# Editing a nanobody against citrate lyase acyl carrier protein

The target is citrate lyase acyl carrier protein from Lutibacter.

Target sequence: MEIIRKSQSGSFESSDIIILIEPVEPNSGRNIDIDSSVMLEYGTTIKELIISKLDSYNISDIHLIAKDKGALELTINARLETAIKRACNIQKATMA

Starting nanobody, numbered sequentially along the chain: QVQLVESGGGLVQAGASLRLSCAASGSIDSVSPYLMGWYRQAPGKQRELVAAITVMIDRTNYADSVKGRFTISRDRAKNMVYLQMNSLKPEDTAVYYCNFFYRYGGGLEESWGQGTQVTVSS

Modelled complex:
Amino acid sequence: MEIIRKSQSGSFESSDIIILIEPVEPNSGRNIDIDSSVMLEYGTTIKELIISKLDSYNISDIHLIAKDKGALELTINARLETAIKRACNIQKATMA
Amino acid sequence: QVQLVESGGGLVQAGASLRLSCAASGSIDSVSPYLMGWYRQAPGKQRELVAAITVMIDRTNYADSVKGRFTISRDRAKNMVYLQMNSLKPEDTAVYYCNFFYRYGGGLEESWGQGTQVTVSS
Repeated sequence: MEIIRKSQSGSFESSDIIILIEPVEPNSGRNIDIDSSVMLEYGTTIKELIISKLDSYNISDIHLIAKDKGALELTINARLETAIKRACNIQKATMA
Repeated sequence: QVQLVESGGGLVQAGASLRLSCAASGSIDSVSPYLMGWYRQAPGKQRELVAAITVMIDRTNYADSVKGRFTISRDRAKNMVYLQMNSLKPEDTAVYYCNFFYRYGGGLEESWGQGTQVTVSS
């Protein structure tokens, strides 16, 4: 999949995470910026979840910004899924 | 880092309007903002979101308690953010804070203003 448009998922509420995505030039690689209230320990977990999700979609070129307010891993995965699908070619995705 | 200065607060009667402004200064030319917003904190309560702009997609979000009454906007050229507050109620009484979440150099940063008091008398 390719990132072809800007997108957002998540909310400003506690126990949620905001995911912002924007396209980069081909072959620019992954730029992943994470802000979390528990950054020292939870930041590594968030990064691993992001990388795993990007790998599953074969996304090589992306700028992704995550602003976490203590989201659970299930919430992080759901927000990543939504933001990625919104940022990719929607005609390839059959369901919302 | 940017410095944020709020203005436009004051004492008004219920049903009145106010417009808050937030001006950014400092390292403005080196800043790439992602989120800009207004939060408020009443005595004895936690700080809560009032309104926000996701700059990348120009999307606004509002707390349920202010939908239809408040409007957030910005001046892109001047890095200013506004909050138009209409039909003010006593429960809107709080200190209002401006917040920017942005990239500065190679990292993410967050700045808060010192706050402006809004008091709505019944």

All structures and binding effects here are computed, and it would take experiments to confirm them.

## 1. What happens when M56E puts an acid in CDR2?

M56E is a much poorer predicted binder than the parent, meaning the best design so far, here the starting nanobody. The binder's M56 lies against the target's K6, L20 and E22, whereas the glutamate design has no reliable modelled pose. A plausible reason is that a carboxylate suits neither the hydrophobic L20 nor the negative E22, even with a lysine nearby.

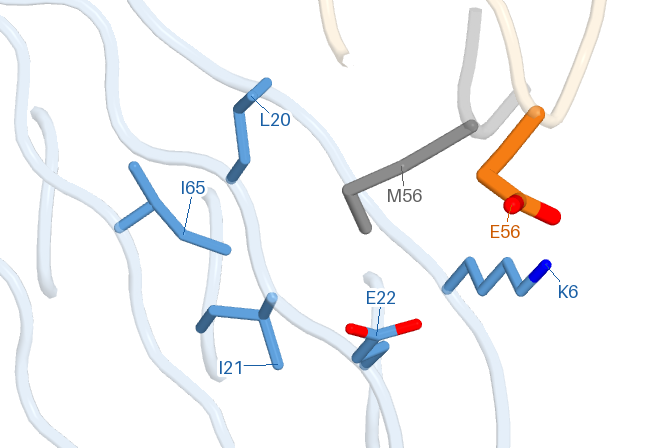
M56E laid onto the parent's pose near target K6, L20 and E22, with the old side chain gray, the new one orange and target residues blue. Here and below, any dashes link polar atoms that lie close in one sampled model; the description keeps to bonds found in a majority of the models.

## 2. How does L108D fare in CDR3?

With L108D, the nanobody is a far poorer predicted binder. The parent's leucine rests on the target's D33, I34, D35 and I65, and once it is replaced the complex cannot be modelled with confidence. Aspartate probably gives up hydrophobic contact with the isoleucines while bringing negative charge close to two target acids.

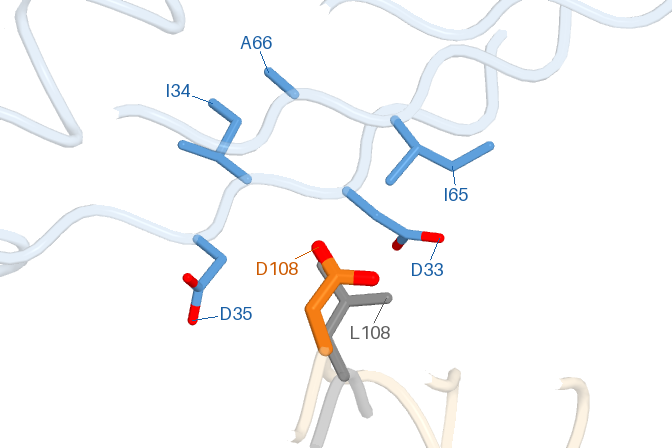
L108D laid onto the parent's pose, with target D33, I34, D35 and I65.

## 3. What does F101I do to the CDR3 contacts?

F101I makes a much poorer predicted binder. The binder's phenylalanine spans the target's D35, I65 and K67, but isoleucine reaches only K67. Elsewhere, binder L35 gains target L20 and binder M56 gains I65, while binder Y34 loses L20 and M56 loses K6. Both side chains are hydrophobic, so the ring's breadth and flat shape seem to be what matters.

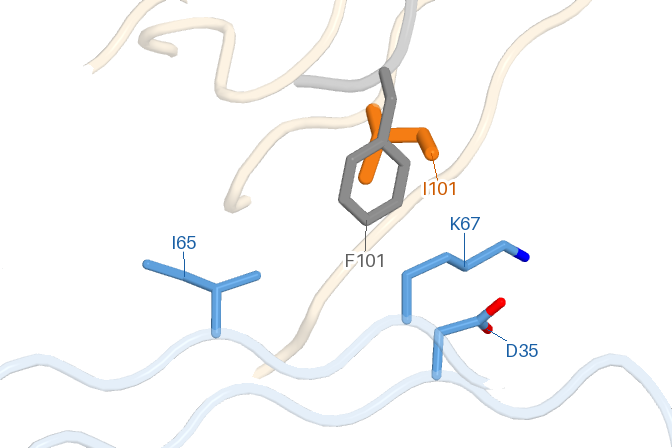
F101I beside target D35, I65 and K67.

## 4. What comes of combining M56Q + L108M?

Together, M56Q + L108M give a far poorer predicted binder than the parent. In CDR2, glutamine only grazes the target's K6 and E22 and loses L20. In CDR3, methionine keeps just D33 of the target residues that leucine touched. Hydrophobic contact thins at both sites, which may explain the decline, but the cost cannot be divided between the edits.

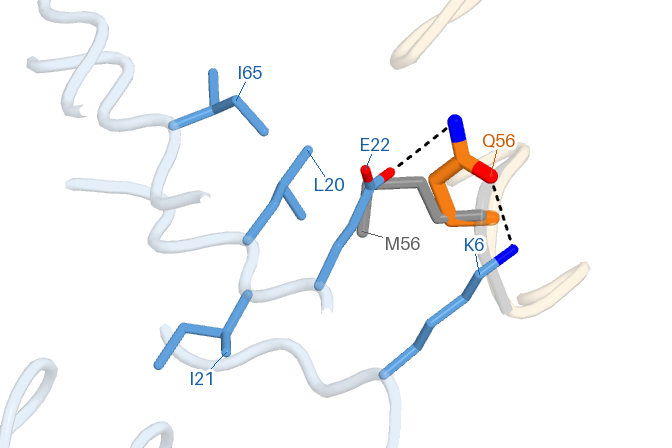
M56Q with target K6, L20, E22 and I65.

## 5. How does N61I sit with the target's F12?

The N61I design is a poorer predicted binder. Both asparagine and isoleucine touch the target's F12 from this CDR2 position, and the differences appear elsewhere. Binder M56 trades side-chain contact with target K6 for a backbone hydrogen bond and gains I65, while binder Y34 loses L20 and binder L108 loses I65. The branched side chain may shift how the nanobody sits, offsetting any benefit of a hydrophobic partner for the ring.

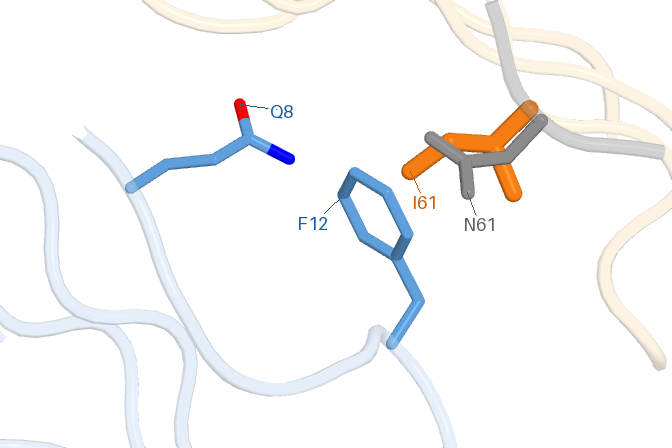
N61I next to target Q8 and F12.

## 6. What follows from L108P?

L108P yields a much poorer predicted binder. Proline retains contact with the target's D33 but loses I34, D35 and I65. Binder Y34 gains a hydrogen bond to D33 and leaves L20, and binder M56 rearranges as it does with N61I. Proline's short ring probably cannot cover the surface that leucine does, and it may also constrain the CDR3 backbone.

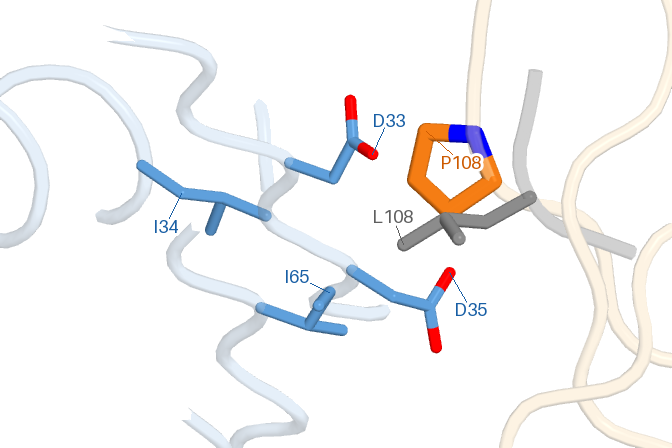
L108P with target D33, I34, D35 and I65.

## 7. What is the effect of removing a hydroxyl with Y34F?

Y34F leaves the nanobody a poorer predicted binder. In CDR1, tyrosine touches the target's L20 and I65, while phenylalanine touches only I65. The parent's hydroxyl has no evident hydrogen bond to the target, so its value may lie in extending or positioning the ring to cover both residues.

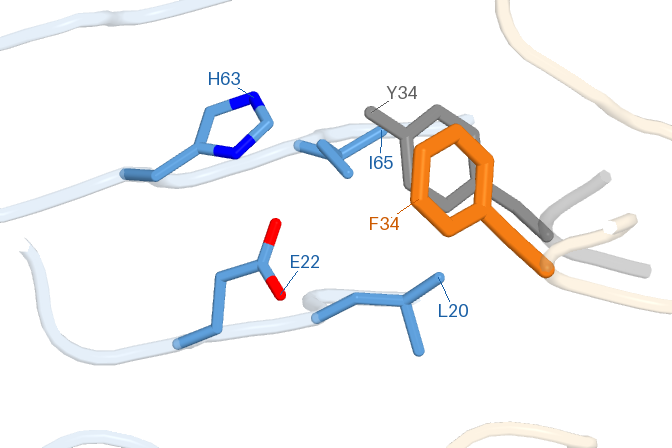
Y34F among target L20, E22, H63 and I65.

## 8. How does the design respond to R103N?

The answer to R103N is a poorer predicted binder. The parent's arginine in CDR3 forms a salt bridge with the target's D33, whereas asparagine makes no lasting contact with the target. Being shorter and neutral, it likely lacks both the reach and the charge that this acid favors.

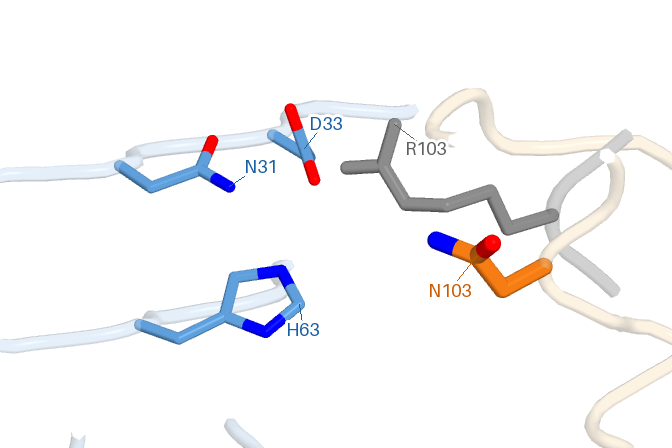
R103N near target N31, D33 and H63.

## 9. What does T54D change in CDR2?

T54D produces a far poorer predicted binder. The binder's threonine lies against the target's Q8 and hydrogen bonds to it, but with aspartate no dependable pose emerges. Although aspartate can accept hydrogen bonds, its charge is probably costly to bury near the target's hydrophobic F12 and L20.

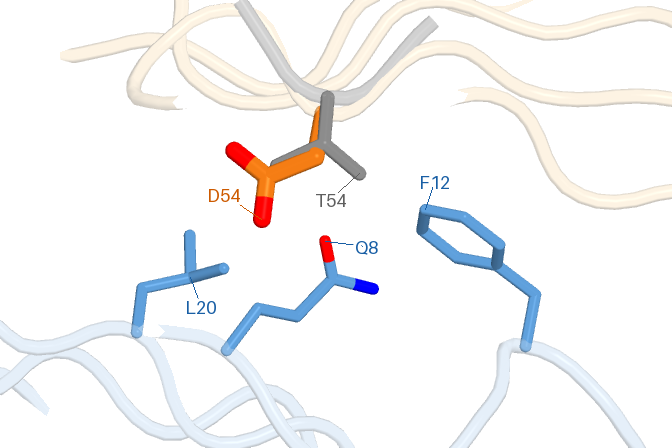
T54D with target Q8, F12 and L20.

## 10. What happens when A52L adds bulk?

A52L is a poorer predicted binder than the parent. Leucine touches the target's F12 from CDR2, as alanine does, but binder N61 loses its own contact with that ring and binder M56 loses target K6. The larger side chain may crowd F12 and displace its neighbors.

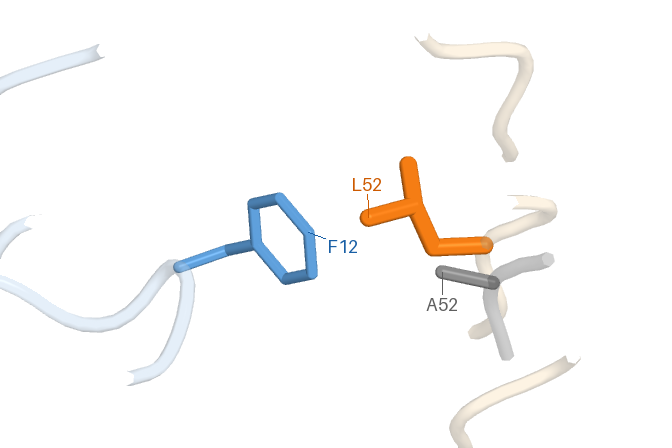
A52L beside target F12.

## 11. Where does I28L + E110D lead?

I28L + E110D gives a better predicted binder and becomes the new parent. Position 28 in CDR1 has no persistent target contact with either residue. In CDR3, the shorter D110 preserves the salt bridge to the target's K67, though it sits near the like-charged target D35. Binder L35 also loses K67, and binder M56 loses K6. These contacts do not explain the gain, and neither edit can be credited alone.

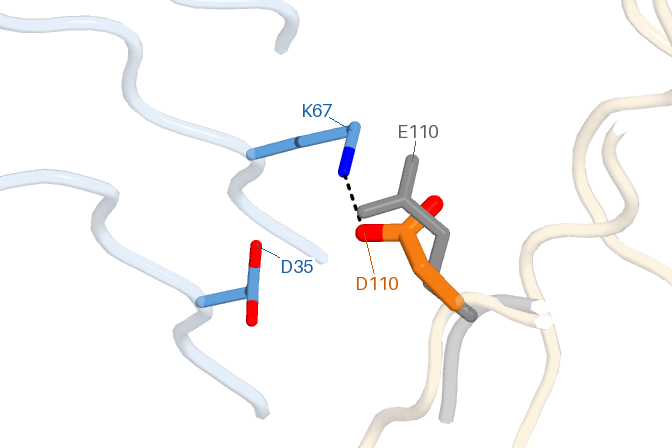
E110D with target D35 and K67.

## 12. What does G107R do in CDR3?

Adding G107R makes a better predicted binder, so this edit is carried forward too. Neither glycine nor arginine holds a steady contact with the target, although binder M56 regains target K6. Arginine might restrict the loop's flexibility or offer a long-range attraction to the target's acids, but the contacts leave the cause unsettled.

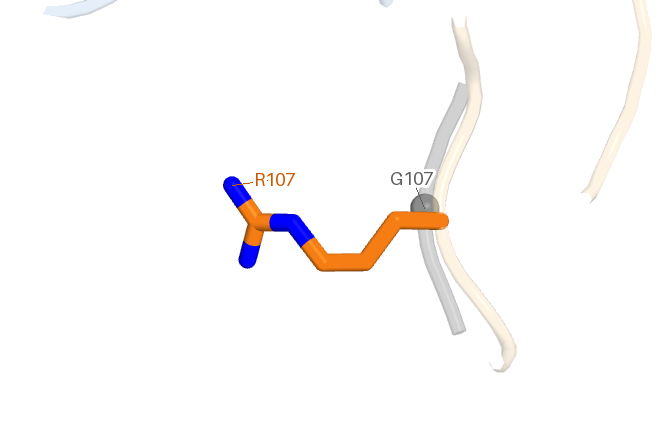
G107R, with no target residue close enough to be drawn.

## 13. How does M56V compare with the parent?

M56V is a much poorer predicted binder. Valine still touches the target's K6, L20 and E22, and it adds a backbone hydrogen bond to K6. Binder L35, T54 and I57 pick up target K67, L20 and S7, respectively, while binder L108 loses I65. The contacts alone hardly account for so large a drop. Valine may be too short to fill the site without shifting the rest of the interface.

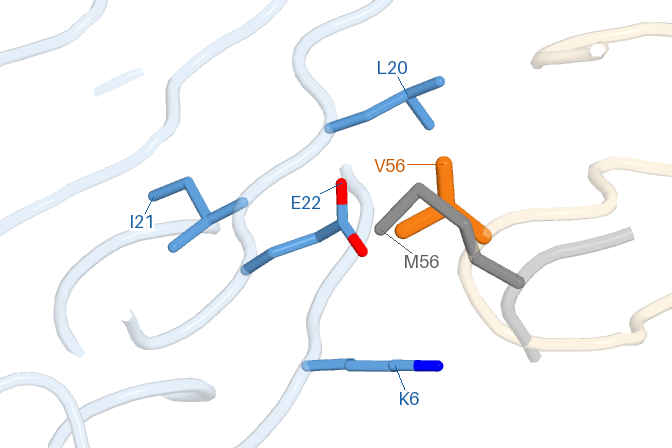
M56V against target K6, L20, I21 and E22.

## 14. What results from T54I?

With T54I the design is a better predicted binder, and it takes over as the parent. Isoleucine gives up threonine's hydrogen bond to the target's Q8, yet stays against that residue and also reaches F12. Nearby, binder I57 gains target S7. Taken with T54D, this suggests that hydrophobic coverage is worth more here than a polar bond.

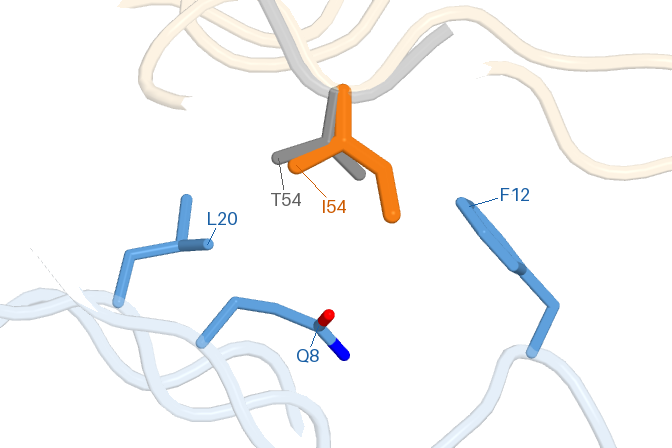
T54I with target Q8, F12 and L20.

## 15. What is the outcome of L35I + M56I?

L35I + M56I is about as good a predicted binder as the parent, which stays in place. In CDR1, I35 keeps the target's F12 and adds L20. In CDR2, I56 keeps K6, L20 and E22 but loses I21, which this parent's methionine touches. Isoleucine's extra carbon may let it fill the site more fully than valine, though the two edits could also be offsetting each other.

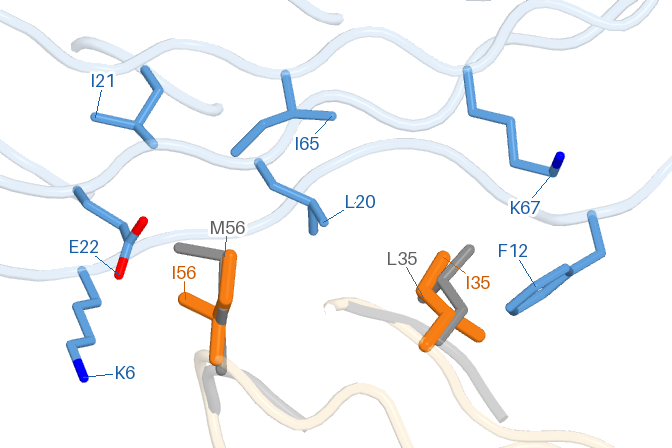
L35I + M56I with target K6, F12, L20, I21 and E22.

## 16. What happens when L108R brings in a positive charge?

L108R turns the parent into a far poorer predicted binder. Leucine's contacts with the target's D33, I34, D35 and I65 give way to a complex with no trustworthy pose. The two acids might seem to invite arginine, but charges of both signs fare badly here. The site more likely needs leucine's hydrophobic shape against I34 and I65.

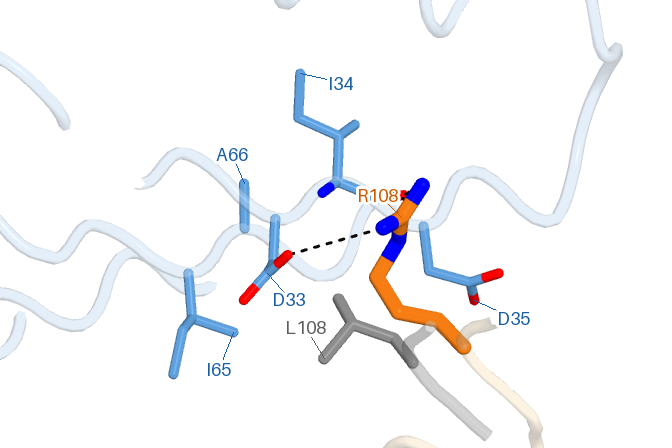
L108R with target D33, I34, D35 and I65.

## 17. How does L35R + A52V fare?

The pair L35R + A52V makes a much poorer predicted binder and is not kept. Binder L35 and A52 both touch the target's F12 in the parent, and the edited design has no convincing pose. Arginine may bury a charge beside that ring and near target K67, while valine may crowd the ring. Their separate effects are unknown.

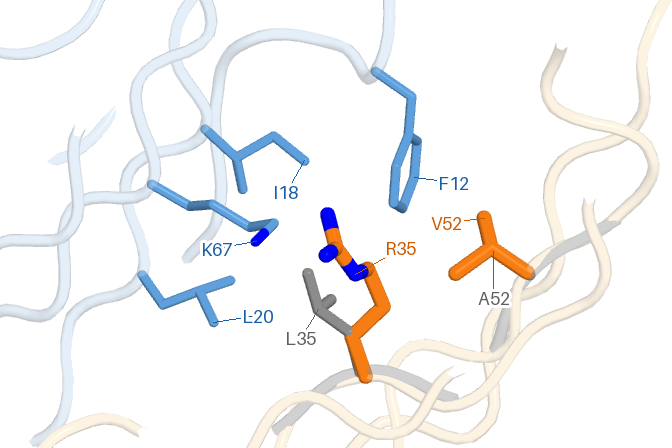
L35R + A52V laid onto the parent's pose, with target F12, I18, L20 and K67.

## Which design comes out best?

Design 14, carrying I28L + T54I + G107R + E110D, is the best overall. It is a much better predicted binder than the starting nanobody, and its interface is modelled with confidence.

Final sequence: QVQLVESGGGLVQAGASLRLSCAASGSLDSVSPYLMGWYRQAPGKQRELVAAIIVMIDRTNYADSVKGRFTISRDRAKNMVYLQMNSLKPEDTAVYYCNFFYRYGGRLEDSWGQGTQVTVSS

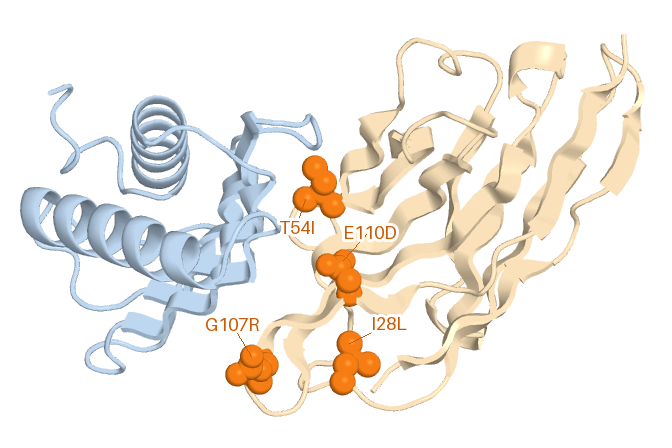
The final complex, with the target pale blue, the binder pale orange and the side chains that differ from the start as orange spheres.

## What does this target want from a binder?

The predictions favor close hydrophobic coverage of the target's strands and of its loop residue F12. Binder L35, L49, A52, I54 and N61 surround F12, with a small side chain preferred at 52, asparagine over isoleucine at 61, and isoleucine over threonine at 54. Binder M56 and I57 cover the target's K6 to Q8 and L20 to E22. Position 56 appears to need a sizeable nonpolar side chain: methionine, or isoleucine when paired with L35I.

Around the target's I65, the predictions favor tyrosine at binder position 34, phenylalanine's broad ring at 101 and leucine at 108. Charge is favored where it forms a salt bridge, with binder R103 meeting target D33 and an acid at binder 110 meeting target K67. Arginine at 107 also helps in the models, without a steady target contact.

The edits to avoid, by these predictions, are acids at binder positions 54 and 56, valine at 56, either charge or proline at 108, added bulk at 52, and loss of the ring at 101 or the arginine at 103.